Designing a minibinder against the carboxysome protein CcmL

The binder covers an exposed strand of its target, a hydrophobic patch beside it, a short helix and the amino terminus. The target is CcmL, the carboxysome shell vertex protein of Thermosynechococcus vestitus. All structures and binding effects here are computed rather than measured, and may be mistaken.

Target sequence: MKIARVCGTVTSTQKEDTLTGVKFLVLQYLGEDGEFLPDYEVAADTVGAGQDEWVLVSRGSAARHIINGTDKPIDAAVVAIIDTVSRDNYLLYSKRTQY

Starting binder: ENELLESVRRLVSRVKDNDIVEIVFEDGTRYRIDVDGDHIIIEDSDGLTISARGPEPLLLVLIDIEIRDPDPTIEIRRQ

Computed backbone of the complex, before any changes:
């Protein structure tokens, strides 16, 4: 399970009929140092996450089970929208304070 | 695939709003999960706490946990 932020959305241009009902997002993952990594990944959106929101992401075989589409080339799924992240009672992120 | 999803759904059906789900991996990593409707709080053994929301947050989190090998120990505690 990883933390990421939503950087944008993707509309599939191929096999759109087989992807009907699944929205895709562009994510950046949070690194171990608390900085977002420069790499992007496409993930299926099961929760309706919006731009700049932090999300929980399931990757690999777990994501494939969540997406319920074994012939899809997507290895990541957004599973929840984050409200807060803290470490040892130190607040690292709050959705409310980002407004 | 179908067996995993059904197993996780059975586990989720046993969890009530005030219950705590505790997960222990063989490497000593631990999670403590508190769920109330669409809201989930996850605490790990390293002091990280995440509060999040989704349509089925416990189900989707537990799918990610149950896929791990070896399977973790999962306990449901009423609070």
């Amino acid at each position: 399970m990883k933390i990421a932020r939503v950087c944008g959305t993707v509309t599939s241009t191929q096999k759109e009929d087989t992807l009907t009902g699944v929205k895709f997002l562009v994510l950046q993952y949070l690194g171990e140092d608390g900085e977002f990594l420069p790499d992007y990944e496409v993930a299926a959106d099961t929760v309706g996450a919006g731009q700049d929101e932090w999300v929980l992401v399931s990757r690999g075989s777990a994501a494939r089970h969540i997406i319920n589409g074994t012939d899809k080339p997507i290895d990541a799924a957004v599973v929840a929208i984050i409200d807060t992240v803290s470490r040892d009672n130190y607040l690292l992120y709050s959705k409310r304070t980002q407004y | 695939e179908n067996e995993l999803l059904e197993s996780v759904r059975r586990l989720v059906s046993r969890v009530k709003d005030n219950d705590i789900v505790e997960i222990v991996f063989e490497d000593g990593t631990r999670y403590r999960i508190d769920v109330d409707g669409d809201h989930i709080i996850i605490e790990d053994s390293d002091g990280l706490t995440i509060s999040a929301r989704g349509p089925e947050p416990l189900l989707l989190v537990l799918i990610d946990i149950e896929i791990r090998d070896p399977d973790p120990t999962i306990e449901i505690r009423r609070q």

The binder's fourth strand, G47 to R53, pairs through backbone hydrogen bonds with the target's I81 to D88 stretch. Its second helix lies against target M1, V79 and the short helix, with binder D64 hydrogen bonding to target S58 and the M1 backbone. Each mutant is made from, and compared with, the best design so far, called the parent.

L59E+I63L+I67S, all in the second helix, ranks slightly higher than the start. Position 59 has no lasting contact with either side chain. Leucine at 63 meets target A62 and H65, where isoleucine met I66. Serine at 67 keeps target A62 but gives up S61 and H65, and binder D64 loses A62. The contacts do not explain the small gain, and no one substitution can take credit. This mutant becomes the parent.

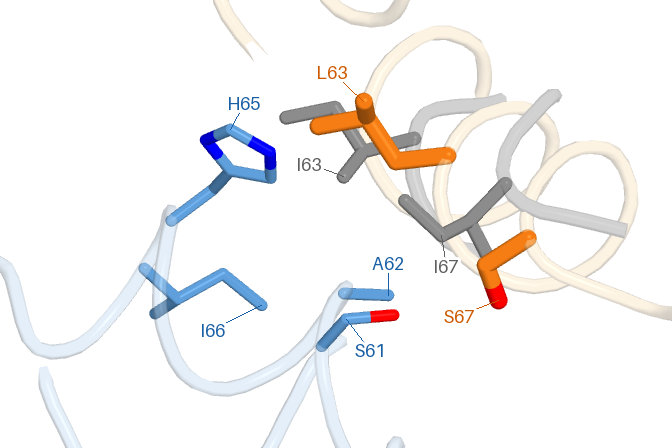
I63L and I67S beside target S61, A62, H65 and I66, with old side chains gray, new ones orange and target residues blue. Throughout, dashed lines are the polar contacts of just the one model drawn; only those that persist from model to model count as bonds in the text.

G47T+S51Q+A52V is a poorer predicted binder. Within the pairing strand, T47 adds a hydrogen bond to target D88, Q51 keeps its backbone bonds, and V52 reaches beyond target I82 to L56, A80 and I81. However, binder R53 loses its backbone bond to target I81 and its salt bridge to D83. The added bulk may pry up the end of the strand, so the parent stays.

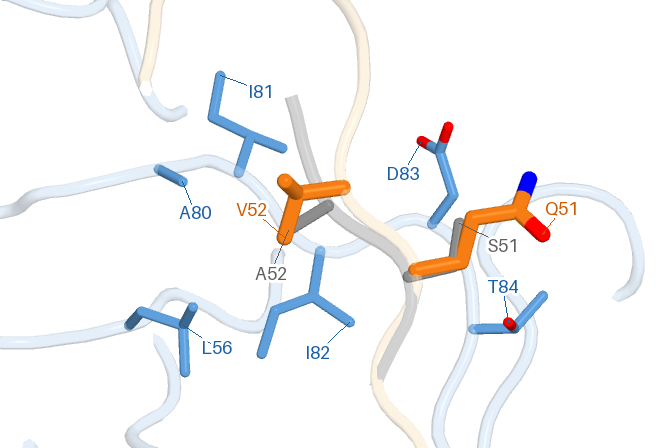
A52V and S51Q with target L56, A80 and I81 to T84.

E1S is superior by the score and is carried forward. Glutamate at the binder's amino terminus rests against target H65, whereas serine only grazes it. No new contact accounts for the improvement, though removing a negative charge from an acidic binder may help.

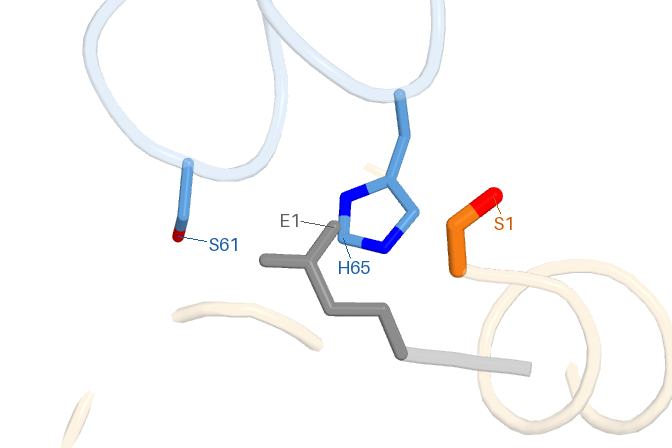
E1S near target S61 and H65.

S51K+R53K+D64E ranks lower than this new parent. Both lysines preserve the strand pairing, and K51 also leans on target D83. E64 retains the hydrogen bonds to target M1 and S58 and adds one to the R59 backbone, while binder S67 leaves target A62. These contacts offer no clear cause: an extra hydrogen bond need not improve a design.

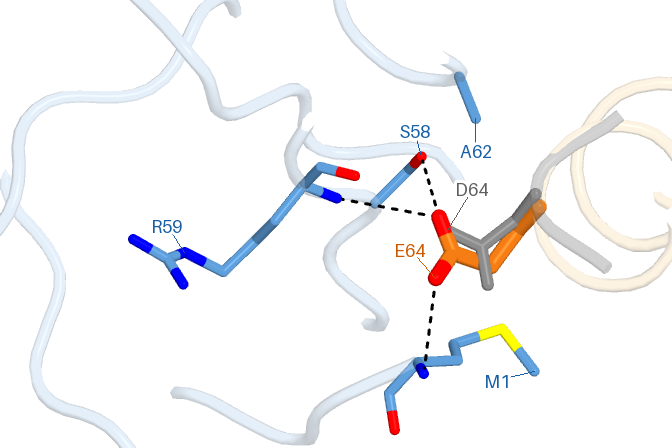
D64E among target M1, S58, R59 and A62.

S1H+V61W+D64L is inferior by the score. H1 makes no stable contact, and W61 loses the hold valine had on target M1. Leucine at 64 cannot form aspartate's hydrogen bonds to target M1 and S58. The binder shifts, with I50 moving from target I3 and L56 toward M1 and V85. Losing a polar anchor plausibly lets it slide, although the bulky tryptophan could also be responsible.

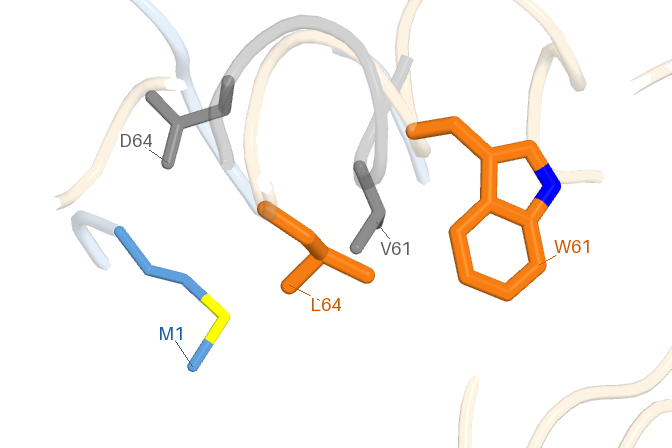
D64L and V61W near target M1, with the old binder laid onto the new pose.

A52H+R53Y ranks far lower. Alanine at 52 sits against target I82; histidine instead meets A80 and hydrogen bonds to the I81 backbone. Binder position 53 gives up its own pairing with target I81 and bonds to D83. As in the A52V mutant, a larger residue at 52 accompanies a disturbed strand end, which suggests limited room, though the tyrosine may share the blame.

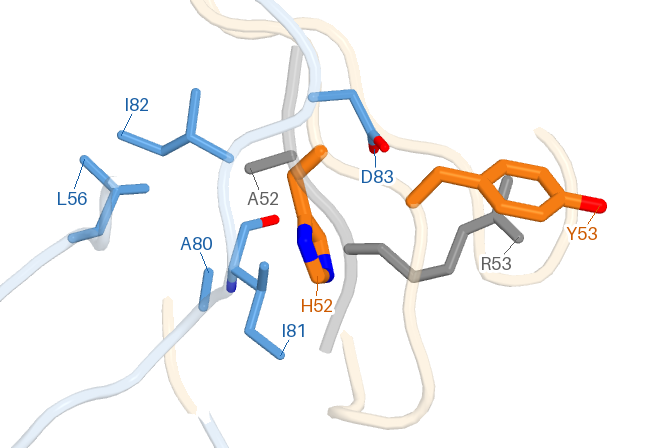
A52H and R53Y with target L56, A80, I81, I82 and D83.

I50V+L60Y leaves the ranking about where it was. The shorter valine in the pairing strand still touches target L56 and I82 but no longer reaches I3. In the second helix, tyrosine covers target I66 and V79 as leucine does. Binder D64 loses its hydrogen bond to target S58, with no evident net cost. Neither substitution is kept here.

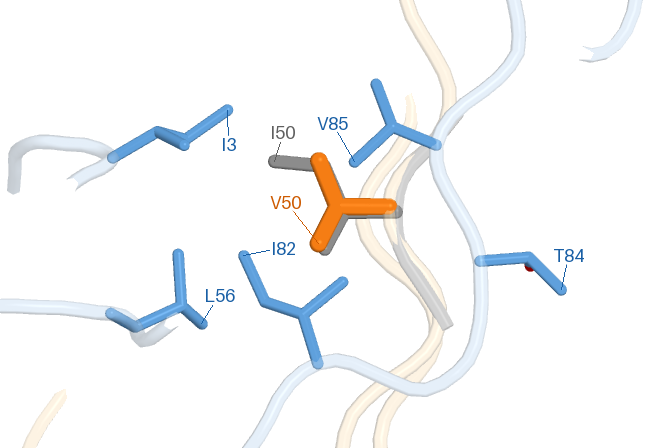
I50V with target I3, L56, I82, T84 and V85.

L60Y alone ranks level with the parent, which stays. Target I66 and V79 seem to accept an aromatic ring as readily as an aliphatic chain. Binder L5 replaces L63 against target H65, and the bond from binder D64 to target S58 again disappears. Comparison with the previous mutant implies that I50V costs little alongside tyrosine.

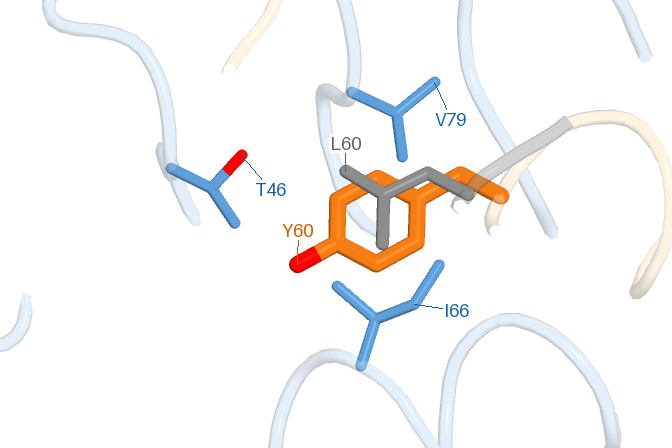
L60Y beside target T46, I66 and V79.

L4T+L48W+A52F is neither superior nor inferior by the score, and is set aside. Position 4, in the first helix, loses its faint touch on target H65. Leucine at 48 contacts only target R87, while tryptophan also spreads over L30, E32, V85 and L92. F52 trades target I82 for L56 and A80, and binder R53 again unpairs from target I81. Gains at one end of the strand may offset losses at the other, but the effects are not separated.

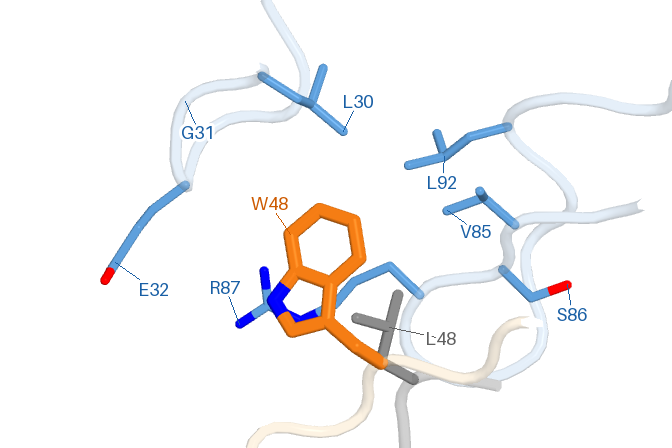
L48W with target L30, G31, E32, V85, S86, R87 and L92.

With I20T+L60Y+R68K, predicted binding is essentially unchanged and the parent remains. Position 20, in the first strand, has no persistent contact before or after. Y60 again takes leucine's place on target I66 and V79, and loop position 68 exchanges a glancing contact with target M1 for one with R59.

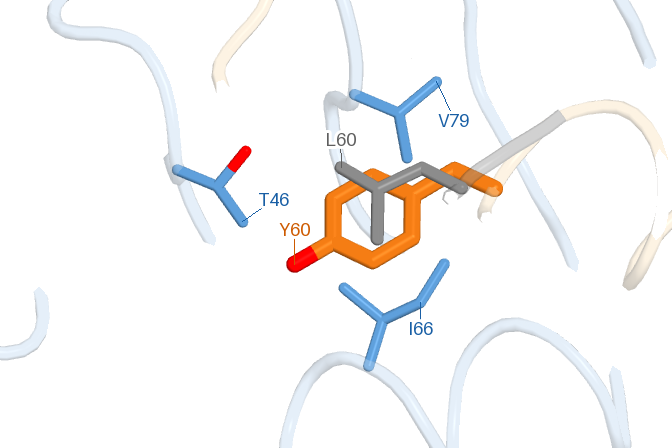
L60Y in this mutant, with target T46, I66 and V79.

S1H+R53F+D64V is a far poorer predicted binder. H1 loses the light touch on target H65, and F53 keeps the backbone bond to target I81. V64 nestles against target M1, V57, S58 and V79 but forms none of aspartate's hydrogen bonds. Binder I50, L60 and V61 lose target L56, I66 and M1, respectively. Covering polar groups without bonding to them is probably costly, although losing the positive charge at 53, near target D83, may matter too.

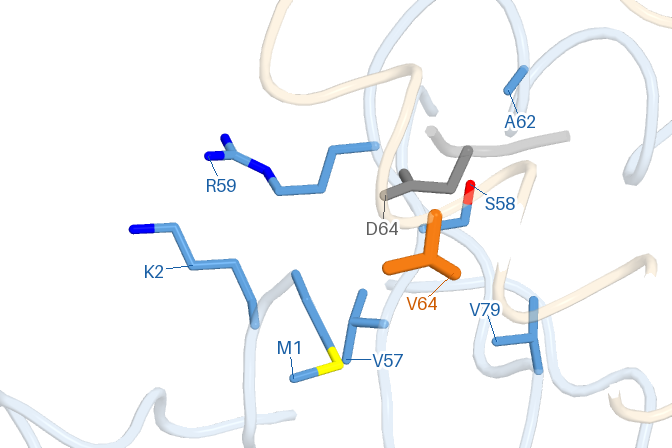
D64V among target M1, K2, V57, S58, R59, A62 and V79.

R68M ranks about the same as the parent and is not retained. Arginine and methionine both merely brush target M1, so the charge at this peripheral loop position appears unimportant.

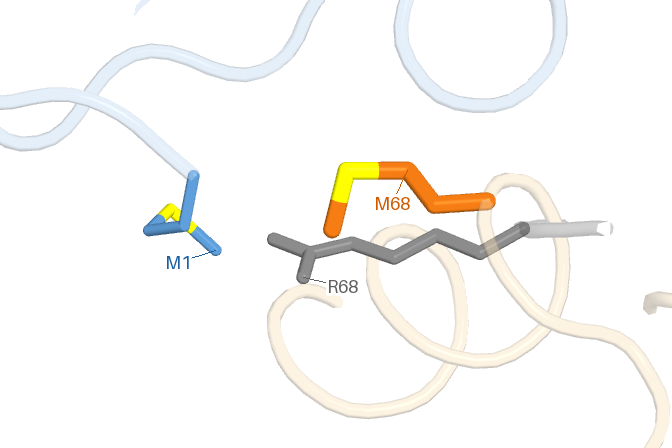
R68M next to target M1.

P57A+L60Y is a slightly better predicted binder and becomes the parent. Proline, early in the second helix, has no consistent contact, whereas alanine lightly touches target V79 and A80. Y60 keeps target I66 and V79, binder A52 gains target L56, and binder P55 leaves target V47. Since L60Y alone is neutral, P57A probably supplies the gain, by itself or with the tyrosine, perhaps by letting the helix settle differently.

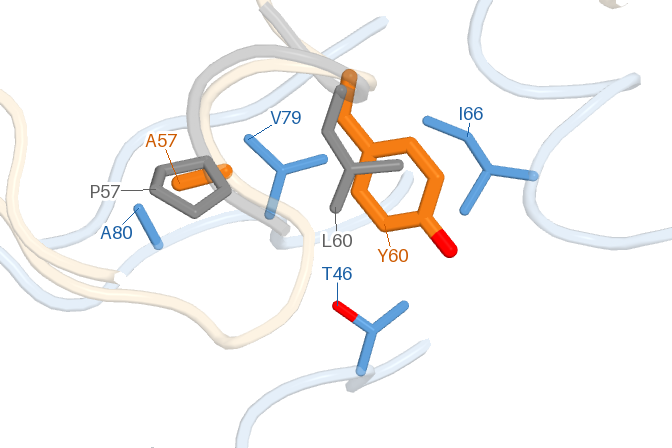
L60Y and P57A with target T46, I66, V79 and A80.

By the score, T49N is about equal to that parent, and it is not adopted. Either residue pairs with target S86 through the backbone, which likely explains why the swap matters little. Nearby, binder I50 gains target V85 while binder A52 loses target L56.

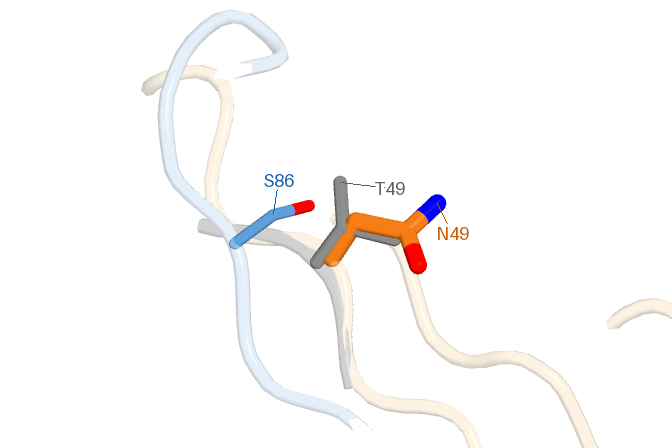
T49N opposite target S86.

The best design overall carries E1S+P57A+L59E+L60Y+I63L+I67S. It ranks far higher than the start, and its interface is predicted with confidence.

Final binder: SNELLESVRRLVSRVKDNDIVEIVFEDGTRYRIDVDGDHIIIEDSDGLTISARGPEALEYVLLDIESRDPDPTIEIRRQ

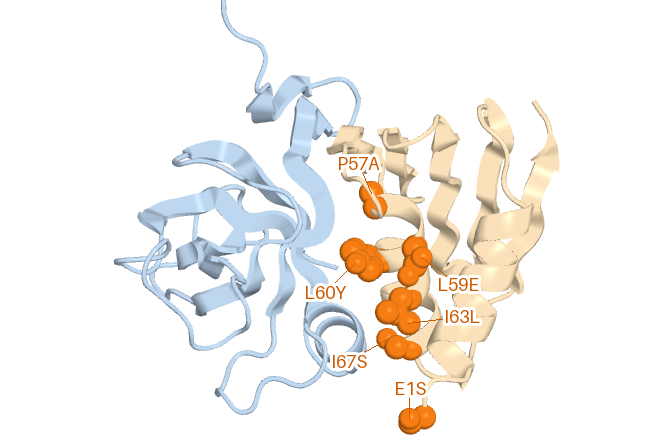
The final complex, with the target pale blue, the binder pale orange and side chains that differ from the start as orange spheres.

The predictions favor a binder whose residues 47 to 53 pair along the target's exposed strand, right through to I81. On that binder strand they favor an aliphatic residue at 50 against target L56 and I82, a small alanine at 52, and arginine at 53, where it can form a salt bridge with target D83. In the second helix, leucine or tyrosine at 60 suits target I66 and V79, valine at 61 covers target M1, and leucine at 63 meets target A62 and H65. Aspartate at 64 offers a short polar partner to the target's M1 backbone and S58. Serine is preferred to glutamate at binder position 1, and alanine slightly to proline at 57 alongside Y60.

The changes to avoid appear to be hydrophobic residues at 64, bulk at 52 that unpairs the strand, and replacement of R53, although each caution rests on mutants with several substitutions.